# Building a binder around His77 of a Comamonas Vgr related protein

His77 is the residue to look for first on this target, a Vgr related protein from Comamonas. It belongs to a His-Glu-Leu-Leu-His stretch, the HExxH pattern typical of zinc metalloproteases. Around it lie greasy helix residues (Phe92, Leu96, Ala99), a strand with Leu37, Ser38 and Leu39, and loops rich in arginine.

The target sequence: MPVEAGFVQRLFGTALDELLPGMRLHVRRLGDTRRALSLGGGHIYLPRSFFEHADPHRPLRLAHPVVAGVFAHELLHQWQRLQGRAVTWEAFGLHLRAACLRRDPYHYQACADPQQMLQCFLDASVEQQGQIWQDHVQALVQGQPLACMCLIAGHVHQAQAGRTMPGQSRPGQSSKD

The binder is a 63-residue minibinder. At the start, its Gly13 backbone reaches His77 and Ser38, its first strands cover Phe92 and Leu37, and its last helix lies against Leu96 and Ala99.

The starting design: MKRRYSVLLHPSGSGPIVIAVSNDPEEIERAKEEAREEYGDNLVGIFFDDEEEAREFARRFEN

In silico complex, binder last:
């Protein structure tokens, strides 16, 4: 996945490096196959149409803003997992409550001020964070970057500093200075 | 006892995946095996007495 790895590095810096070797892109075959989803361990399921020529052995169509945005959304869920969030079960509960309350679990209030937008992102649910990031990446790919996202972009890049991969902690293993 | 309808779900980063809605135990077991192979073994069953209630609940996780 060299095309996808380059995309990940441009958006996340080194934040997802521990996941990239084990990351698997799947065609979603079960449930609503028009929607993307992510599971732990770097497993991302995507509509077949998101792959070049609808062929899962070919790269994702990352020049298309919607494809890039949705893929970035699922990558952000992997980033959230590395931050220690129980994304799979948090999203499960969030969607159950949203269904009961007839609310959109992705909706967030956009703010023009970058500091307010960052605070909104930090306080957001796992799905709202995913949607904020998706909108950011979609705008980047469209050539119309959103100025309000600049502090969020910096925050996502900075979060990889000093982080230990889940389940891979080693006593005394630290980055060489 | 009457067989209850199962809404079989699997969690994901995008919320519940609807795997099956059925009162047929053989259909549920086949669906469980398929879901375990594709997504893993974290299945959740929710039970309803009424078929329409079960299907309406499941539709809330579909587009």
């Amino acid at each position: 996945m060299p095309v996808e790895a380059g995309f990940v590095q441009r958006l996340f810096g080194t934040a997802l490096d521990e996941l990239l070797p084990g990351m698997r892109l799947h065609v979603r075959r079960l449930g609503d196959t028009r929607r993307a989803l992510s599971l732990g361990g770097g497993h991302i399921y995507l509509p077949r149409s998101f792959f070049e020529h609808a062929d899962p052995h070919r790269p994702l169509r990352l020049a298309h803003p919607v494809v890039a945005g949705v893929f970035a959304h699922e990558l952000l869920h992997q980033w959230q997992r590395l931050q220690g969030r129980a994304v799979t079960w948090e999203a499960f509960g969030l969607h159950l409550r949203a269904a009961c309350l007839r609310r959109d679990p992705y909706h967030y209030q956009a703010c023009a001020d970058p500091q307010q937008m960052l605070q909104c992102f930090l306080d957001a649910s796992v799905e709202q964070q995913g949607q904020i990031w998706q909108d950011h990446v979609q705008a980047l790919v469209q050539g119309q970057p959103l100025a309000c996202m600049c502090l969020i972009a910096g925050h996502v890049h900075q979060a990889q500093a000093g982080r230990t991969m889940p389940g891979q902690s080693r006593p005394g293993q630290s980055s060489k200075d | 006892m009457k067989r209850r309808y199962s809404v079989l779900l699997h969690p994901s980063g995008s919320g519940p995946i609807v795997i099956a809605v059925s009162n047929d135990p053989e259909e549920i077991e086949r669906a469980k095996e398929e879901a375990r192979e594709e997504y893993g073994d974290n299945l959740v069953g929710i039970f309803f007495d009424d078929e329409e209630e079960a299907r309406e609940f499941a539709r809330r996780f579909e587009n």

Every structure and outcome here is computed, and no experiment has checked any of them. At each step, one or more swaps are made in the best design so far.

## I19M + F61L

On the binder's second strand, Ile19 sits against the target's Leu30. On its last helix, Phe61 covers Leu96 and Ala99. Would the I19M + F61L variant hurt the binder's grip on the target? No, it is predicted to improve it, and both swaps are kept. Met19 still meets Leu30, while Leu61 touches His95 as well as Leu96 and Ala99. Both newcomers are flexible and greasy, which probably suits these surfaces, but the step can't say which one helps.

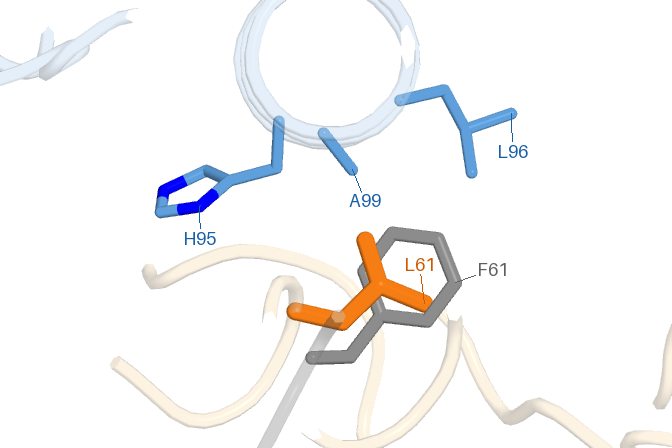
The F61L swap, with the old side chain in gray, the new one in orange and the target's His95, Leu96 and Ala99 in blue. Here and below, any dashes link polar atoms that lie close in one sampled model; the description keeps to bonds found in a majority of the models.

## P11V + S12D + L61F

Pro11 rests on the target's Trp89 and Phe92, Ser12 on Leu37, and Leu61 on His95, Leu96 and Ala99. Does the P11V + S12D + L61F variant still hold onto the target as well as before? No, it is predicted to hold on far less well, so it is dropped. The model finds no dependable placement for it, so there are no new contacts to read. An acid beside Leu37 is one plausible problem, but the three swaps can't be separated here.

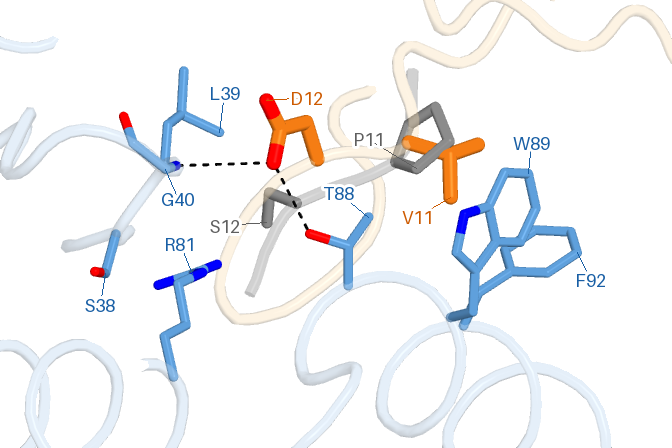
The S12D and P11V swaps near the target's Ser38, Leu39, Arg81, Trp89 and Phe92.

## S12A + M19Y + A35F

Ser12 touches Leu37, Met19 covers Leu30, and Ala35, on the binder's first helix, only grazes Leu30. Could S12A + M19Y + A35F cost the binder some of its grip on the target? Yes, the grip is expected to loosen greatly, and the swaps are set aside. Again the modelled position can't be trusted. Two bulky rings arriving near Leu30 may be too much, though that is a guess about a joint change.

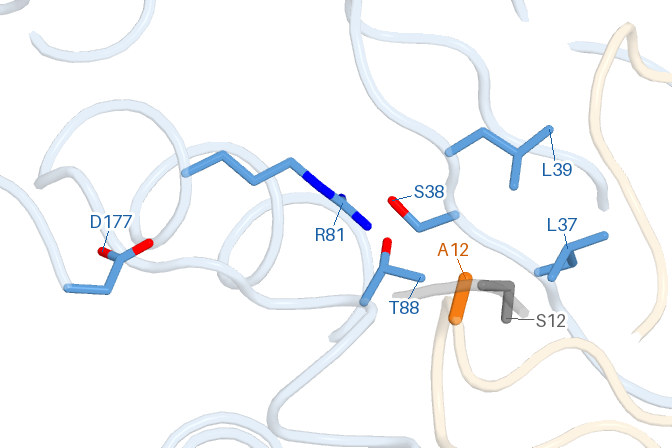
The S12A swap near the target's Leu37, Ser38, Leu39, Arg81 and Thr88.

## E34V

Glu34, on the first helix, makes only slight contact with Leu30. Would the E34V variant hurt the binder's grip on the target? Yes, it is predicted to weaken binding severely, and Glu34 stays. The variant has no reliable pose. Contacts don't explain this: a greasy valine beside a leucine looks harmless on paper.

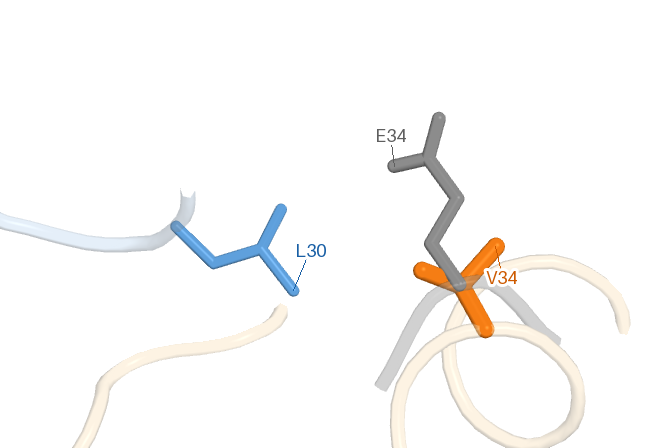
The E34V swap beside the target's Leu30.

## E62N

Near the binder's tail, Glu62 places its negative charge close to the target's Asp32, while its backbone hydrogen-bonds to Arg35. Does the E62N variant still hold onto the target as well as before? Yes, and even better, by the model's estimate, so Asn62 is carried forward. The backbone bond to Arg35 survives. The likely gain is that two negative charges no longer face each other.

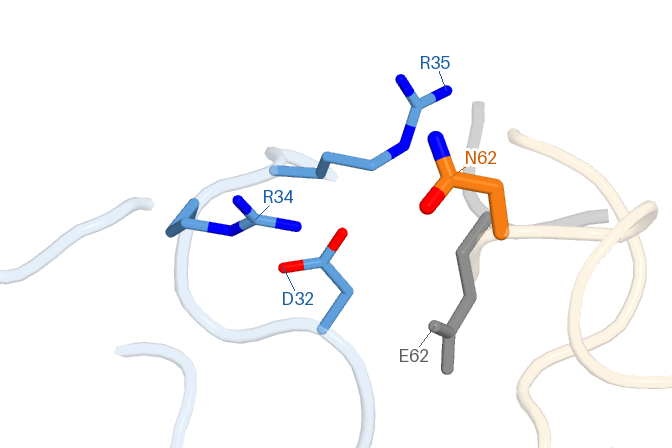
The E62N swap near the target's Asp32, Arg34 and Arg35.

## S12K

Ser12 still sits against Leu37, this time with nothing else changed. Could S12K cost the binder some of its grip on the target? Yes, the predicted grip loosens drastically, and serine remains. No trustworthy placement emerges. A long, charged side chain is probably a poor neighbor for Leu37.

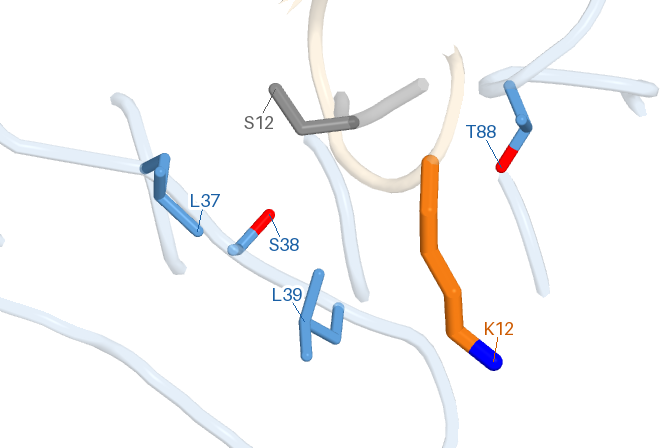
The S12K swap near the target's Leu37, Ser38, Leu39 and Thr88.

## P11V

Pro11 now touches Thr88, Trp89 and Phe92. Would the P11V variant hurt the binder's grip on the target? Yes, it is expected to weaken binding heavily, and proline is retained. Val11 keeps only Phe92. Nearby, Leu9 loses Phe92, Ser12 loses Leu37, and the Gly13 backbone lets go of His77. Valine seems to cover less here, and on its own it is enough to spoil the design.

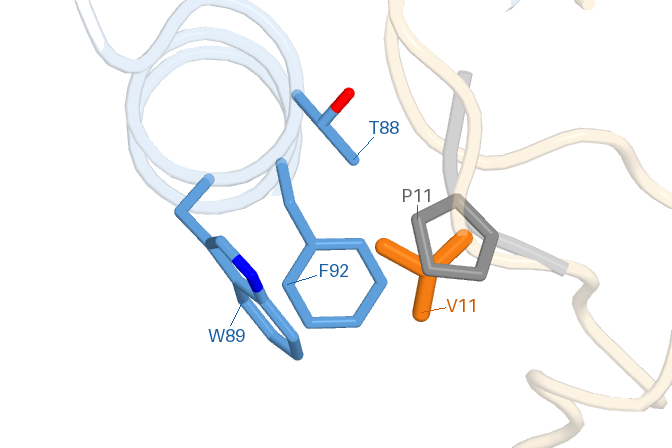
The P11V swap near the target's Thr88, Trp89 and Phe92.

## R60M + L61A

Arg60 lies along Ala99 and Arg102, with its positive charge close to Arg102's. Leu61 covers Leu96. Does the R60M + L61A variant still hold onto the target as well as before? No, it is predicted to hold on much less well, and neither swap is adopted. Met60 keeps both contacts and removes the clash of charges, while Ala61 merely brushes Leu96 and Ala99. Alanine's small size is the likelier culprit, though the pair was only tried together.

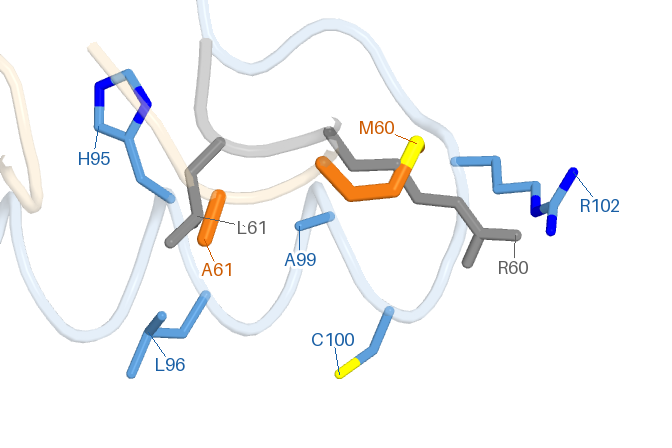
The R60M and L61A swaps near the target's His95, Leu96, Ala99 and Arg102.

## I17W

Ile17, on the second strand, packs against Leu37. Could I17W cost the binder some of its grip on the target? Yes, the model expects a very large loss, and isoleucine stays. The variant can't be placed with confidence. Tryptophan is probably too big for this spot.

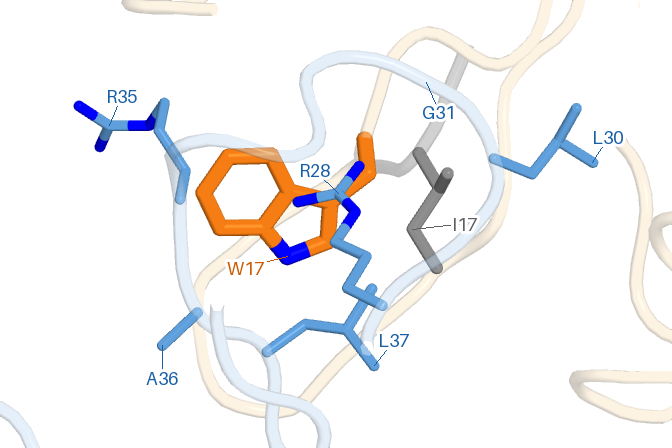
The I17W swap near the target's Arg28, Leu30, Gly31, Arg35 and Leu37.

## L9M + L61H + N63E

Leu9 touches Phe92, Leu61 touches Leu96, and Asn63 hydrogen-bonds to Arg28 through both its backbone and its side chain. Would the L9M + L61H + N63E variant hurt the binder's grip on the target? Yes, binding is predicted to weaken profoundly, and all three swaps are discarded. With no credible pose, blame can't be assigned, although a polar histidine facing Leu96 is a reasonable suspect.

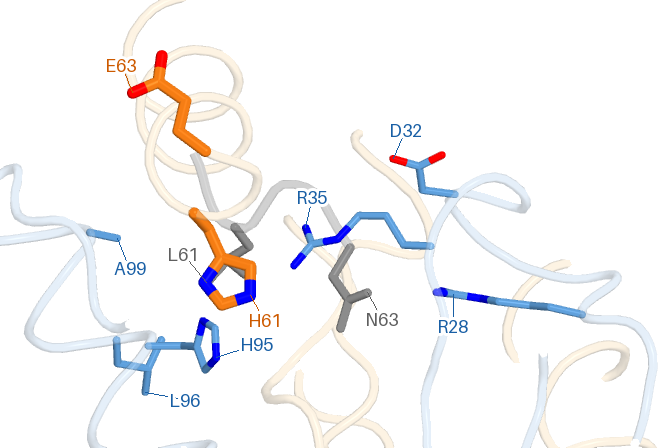
The L61H and N63E swaps near the target's Arg28, Asp32, Arg35, His95 and Leu96.

## I17H

Ile17 and its contact with Leu37 come up again. Does the I17H variant still hold onto the target as well as before? No, its predicted hold is far poorer, so isoleucine survives once more. The model offers no firm placement. Histidine is more polar than isoleucine, which probably fits badly beside a leucine.

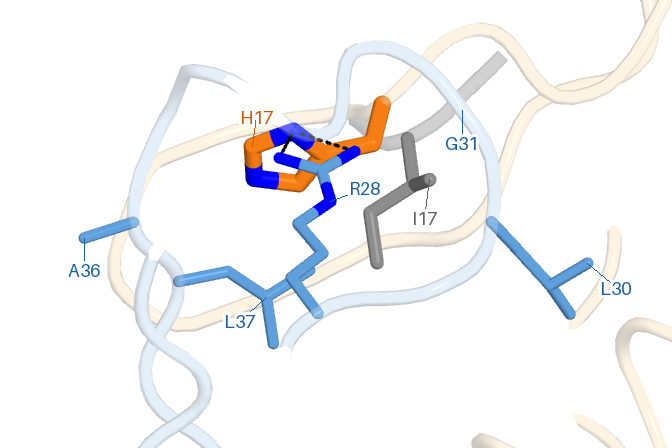
The I17H swap near the target's Arg28, Leu30, Gly31 and Leu37.

## M19I + N62E

This step puts back two starting residues. Met19 covers Leu30, and Asn62 hydrogen-bonds to Arg35 through its backbone. Could M19I + N62E cost the binder some of its grip on the target? Yes, the grip is predicted to loosen, and the best design so far is unchanged. Ile19 loses steady contact with the target, and Glu62 is again close to Asp32. The returning like charge fits the result, but the two effects remain mixed.

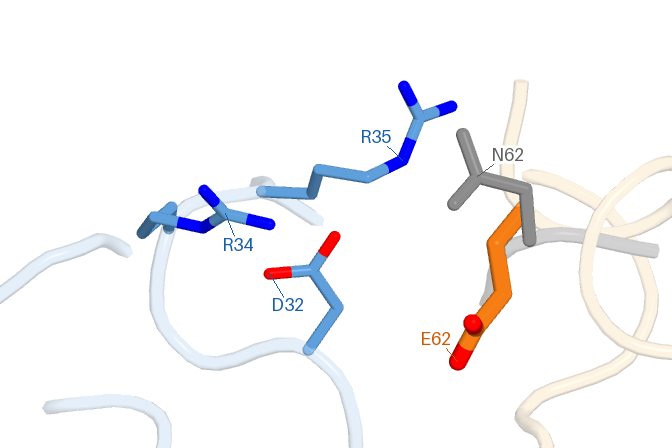
The N62E swap near the target's Asp32, Arg34 and Arg35.

## R4K + L61F

Arg4 has no steady contact with the target, and Leu61 touches Leu96. Would the R4K + L61F variant hurt the binder's grip on the target? No, binding is expected to hold about steady, so the best design so far stands. Lys4 also touches nothing, while Phe61 covers His95, Leu96 and Ala99. Both leucine and phenylalanine are greasy and sizeable, which may be what matters at 61.

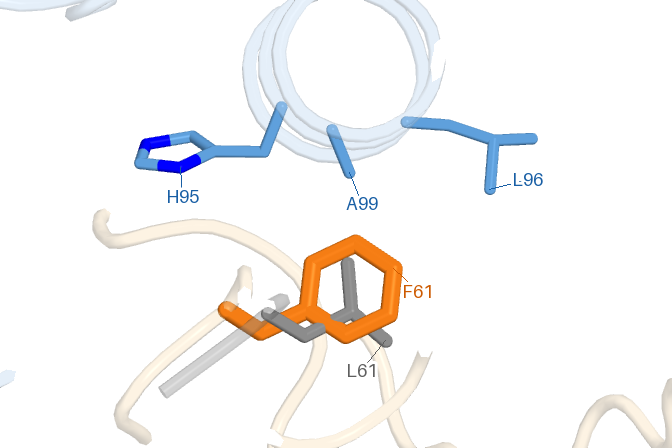
The L61F swap near the target's His95, Leu96 and Ala99.

## F57R

Phe57, on the last helix, packs against Leu96. Does the F57R variant still hold onto the target as well as before? No, it is predicted to hold on far less well, and phenylalanine is kept. Arg57 finds no steady partner, and Pro16 loses Leu96 too. Trading a greasy ring for a charge probably wastes this surface.

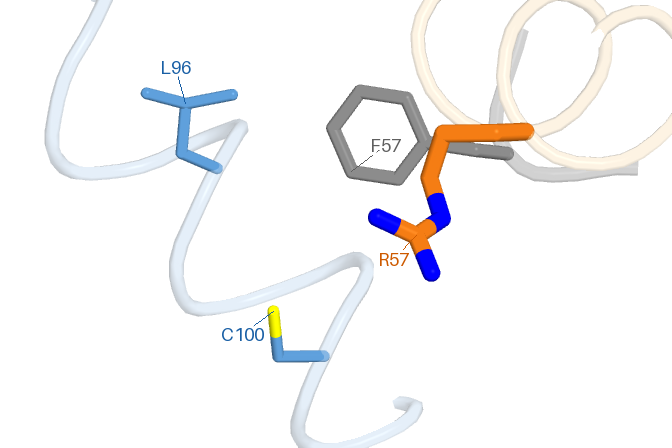
The F57R swap near the target's Leu96 and Cys100.

## G13D

Gly13 has no side chain to offer, but its backbone hydrogen-bonds to Ser38 and His77. Could G13D cost the binder some of its grip on the target? No, the predicted grip tightens, and Asp13 joins the best design so far. Both backbone bonds remain. The new side chain forms a salt bridge with Arg81, hydrogen-bonds to Thr88, and packs among Ser38, Leu39, His77 and Val87. The opposite charge of Arg81 is a likely reason.

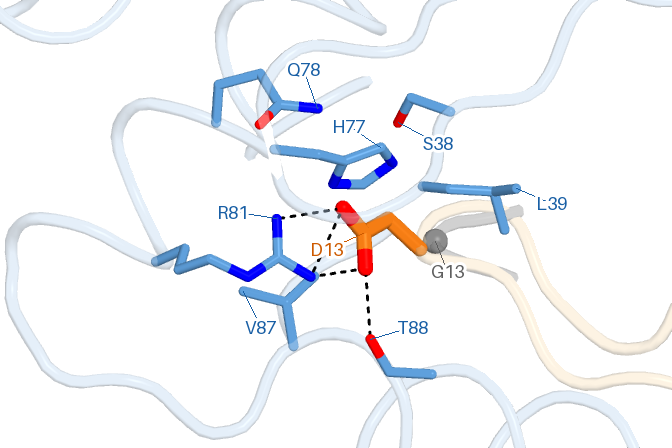
The G13D swap near the target's Ser38, Leu39, His77, Arg81 and Thr88.

## I17V

Ile17 is still against Leu37. Would the I17V variant hurt the binder's grip on the target? Yes, it is predicted to weaken binding, and the swap is not kept. Val17 still reaches Leu37, but Pro11 loses Thr88 and Asp13 loses Leu39. Valine's smaller size may leave the area less well filled.

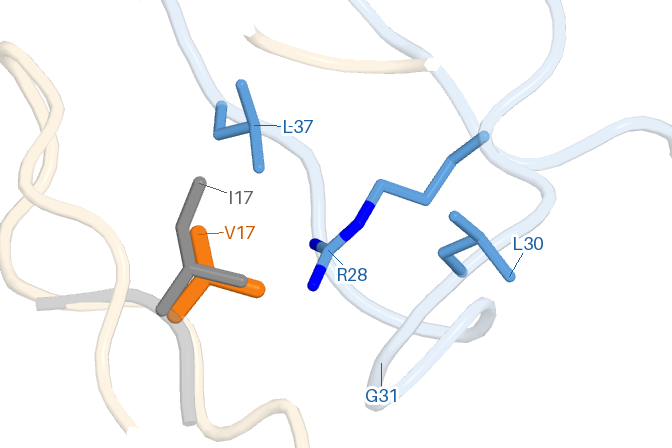
The I17V swap near the target's Arg28, Leu30, Gly31 and Leu37.

## H10F + D13Q + I17V

His10, on the first strand, has no steady contact. Asp13 holds Arg81 and Thr88, and Ile17 packs on Leu37. Does the H10F + D13Q + I17V variant still hold onto the target as well as before? Yes, and even better, according to the model, so all three swaps are kept. Phe10 now packs on Leu39. Gln13 gives up Arg81 and Thr88 but hydrogen-bonds to Ser38, and Val17 only skims its neighbors. Phe10's added greasy contact is a plausible source of the gain, though Gln13 may contribute.

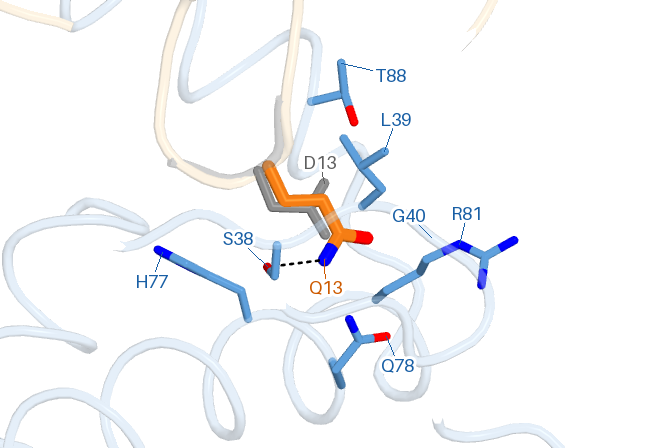
The D13Q swap near the target's Ser38, Leu39, His77, Arg81 and Thr88.

## The best design overall

This last variant is the overall best, predicted to bind far better than the start. It carries H10F, G13Q, I17V, I19M, F61L and E62N.

The final design: MKRRYSVLLFPSQSGPVVMAVSNDPEEIERAKEEAREEYGDNLVGIFFDDEEEAREFARRLNN

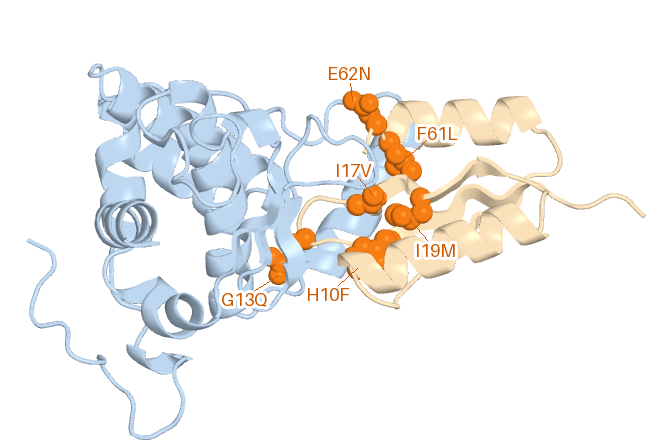
The whole final complex, with the target in pale blue, the binder in pale orange, and the side chains that differ from the start as orange spheres.

## What this target wants from a binder

The predictions favor greasy cover over the target's helices. Pro11 belongs by Phe92, where valine alone does great harm. Phe57 belongs on Leu96, where arginine fails. Position 61 takes leucine or phenylalanine; alanine and histidine appear only in failed combinations.

Facing Leu37, position 17 wants a modest greasy side chain. Tryptophan and histidine fare very badly, and valine costs something alone but is tolerated alongside Phe10 and Gln13. Ser12 is best left alone, certainly not made lysine. Methionine looks good against Leu30, though position 19 was never tested by itself.

Beside His77, position 13 rewards a polar side chain: aspartate helps alone, and glutamine works in company. Near Asp32, avoid a negative charge at position 62; asparagine is favored. Keep Glu34 too, even though its contacts don't reveal why.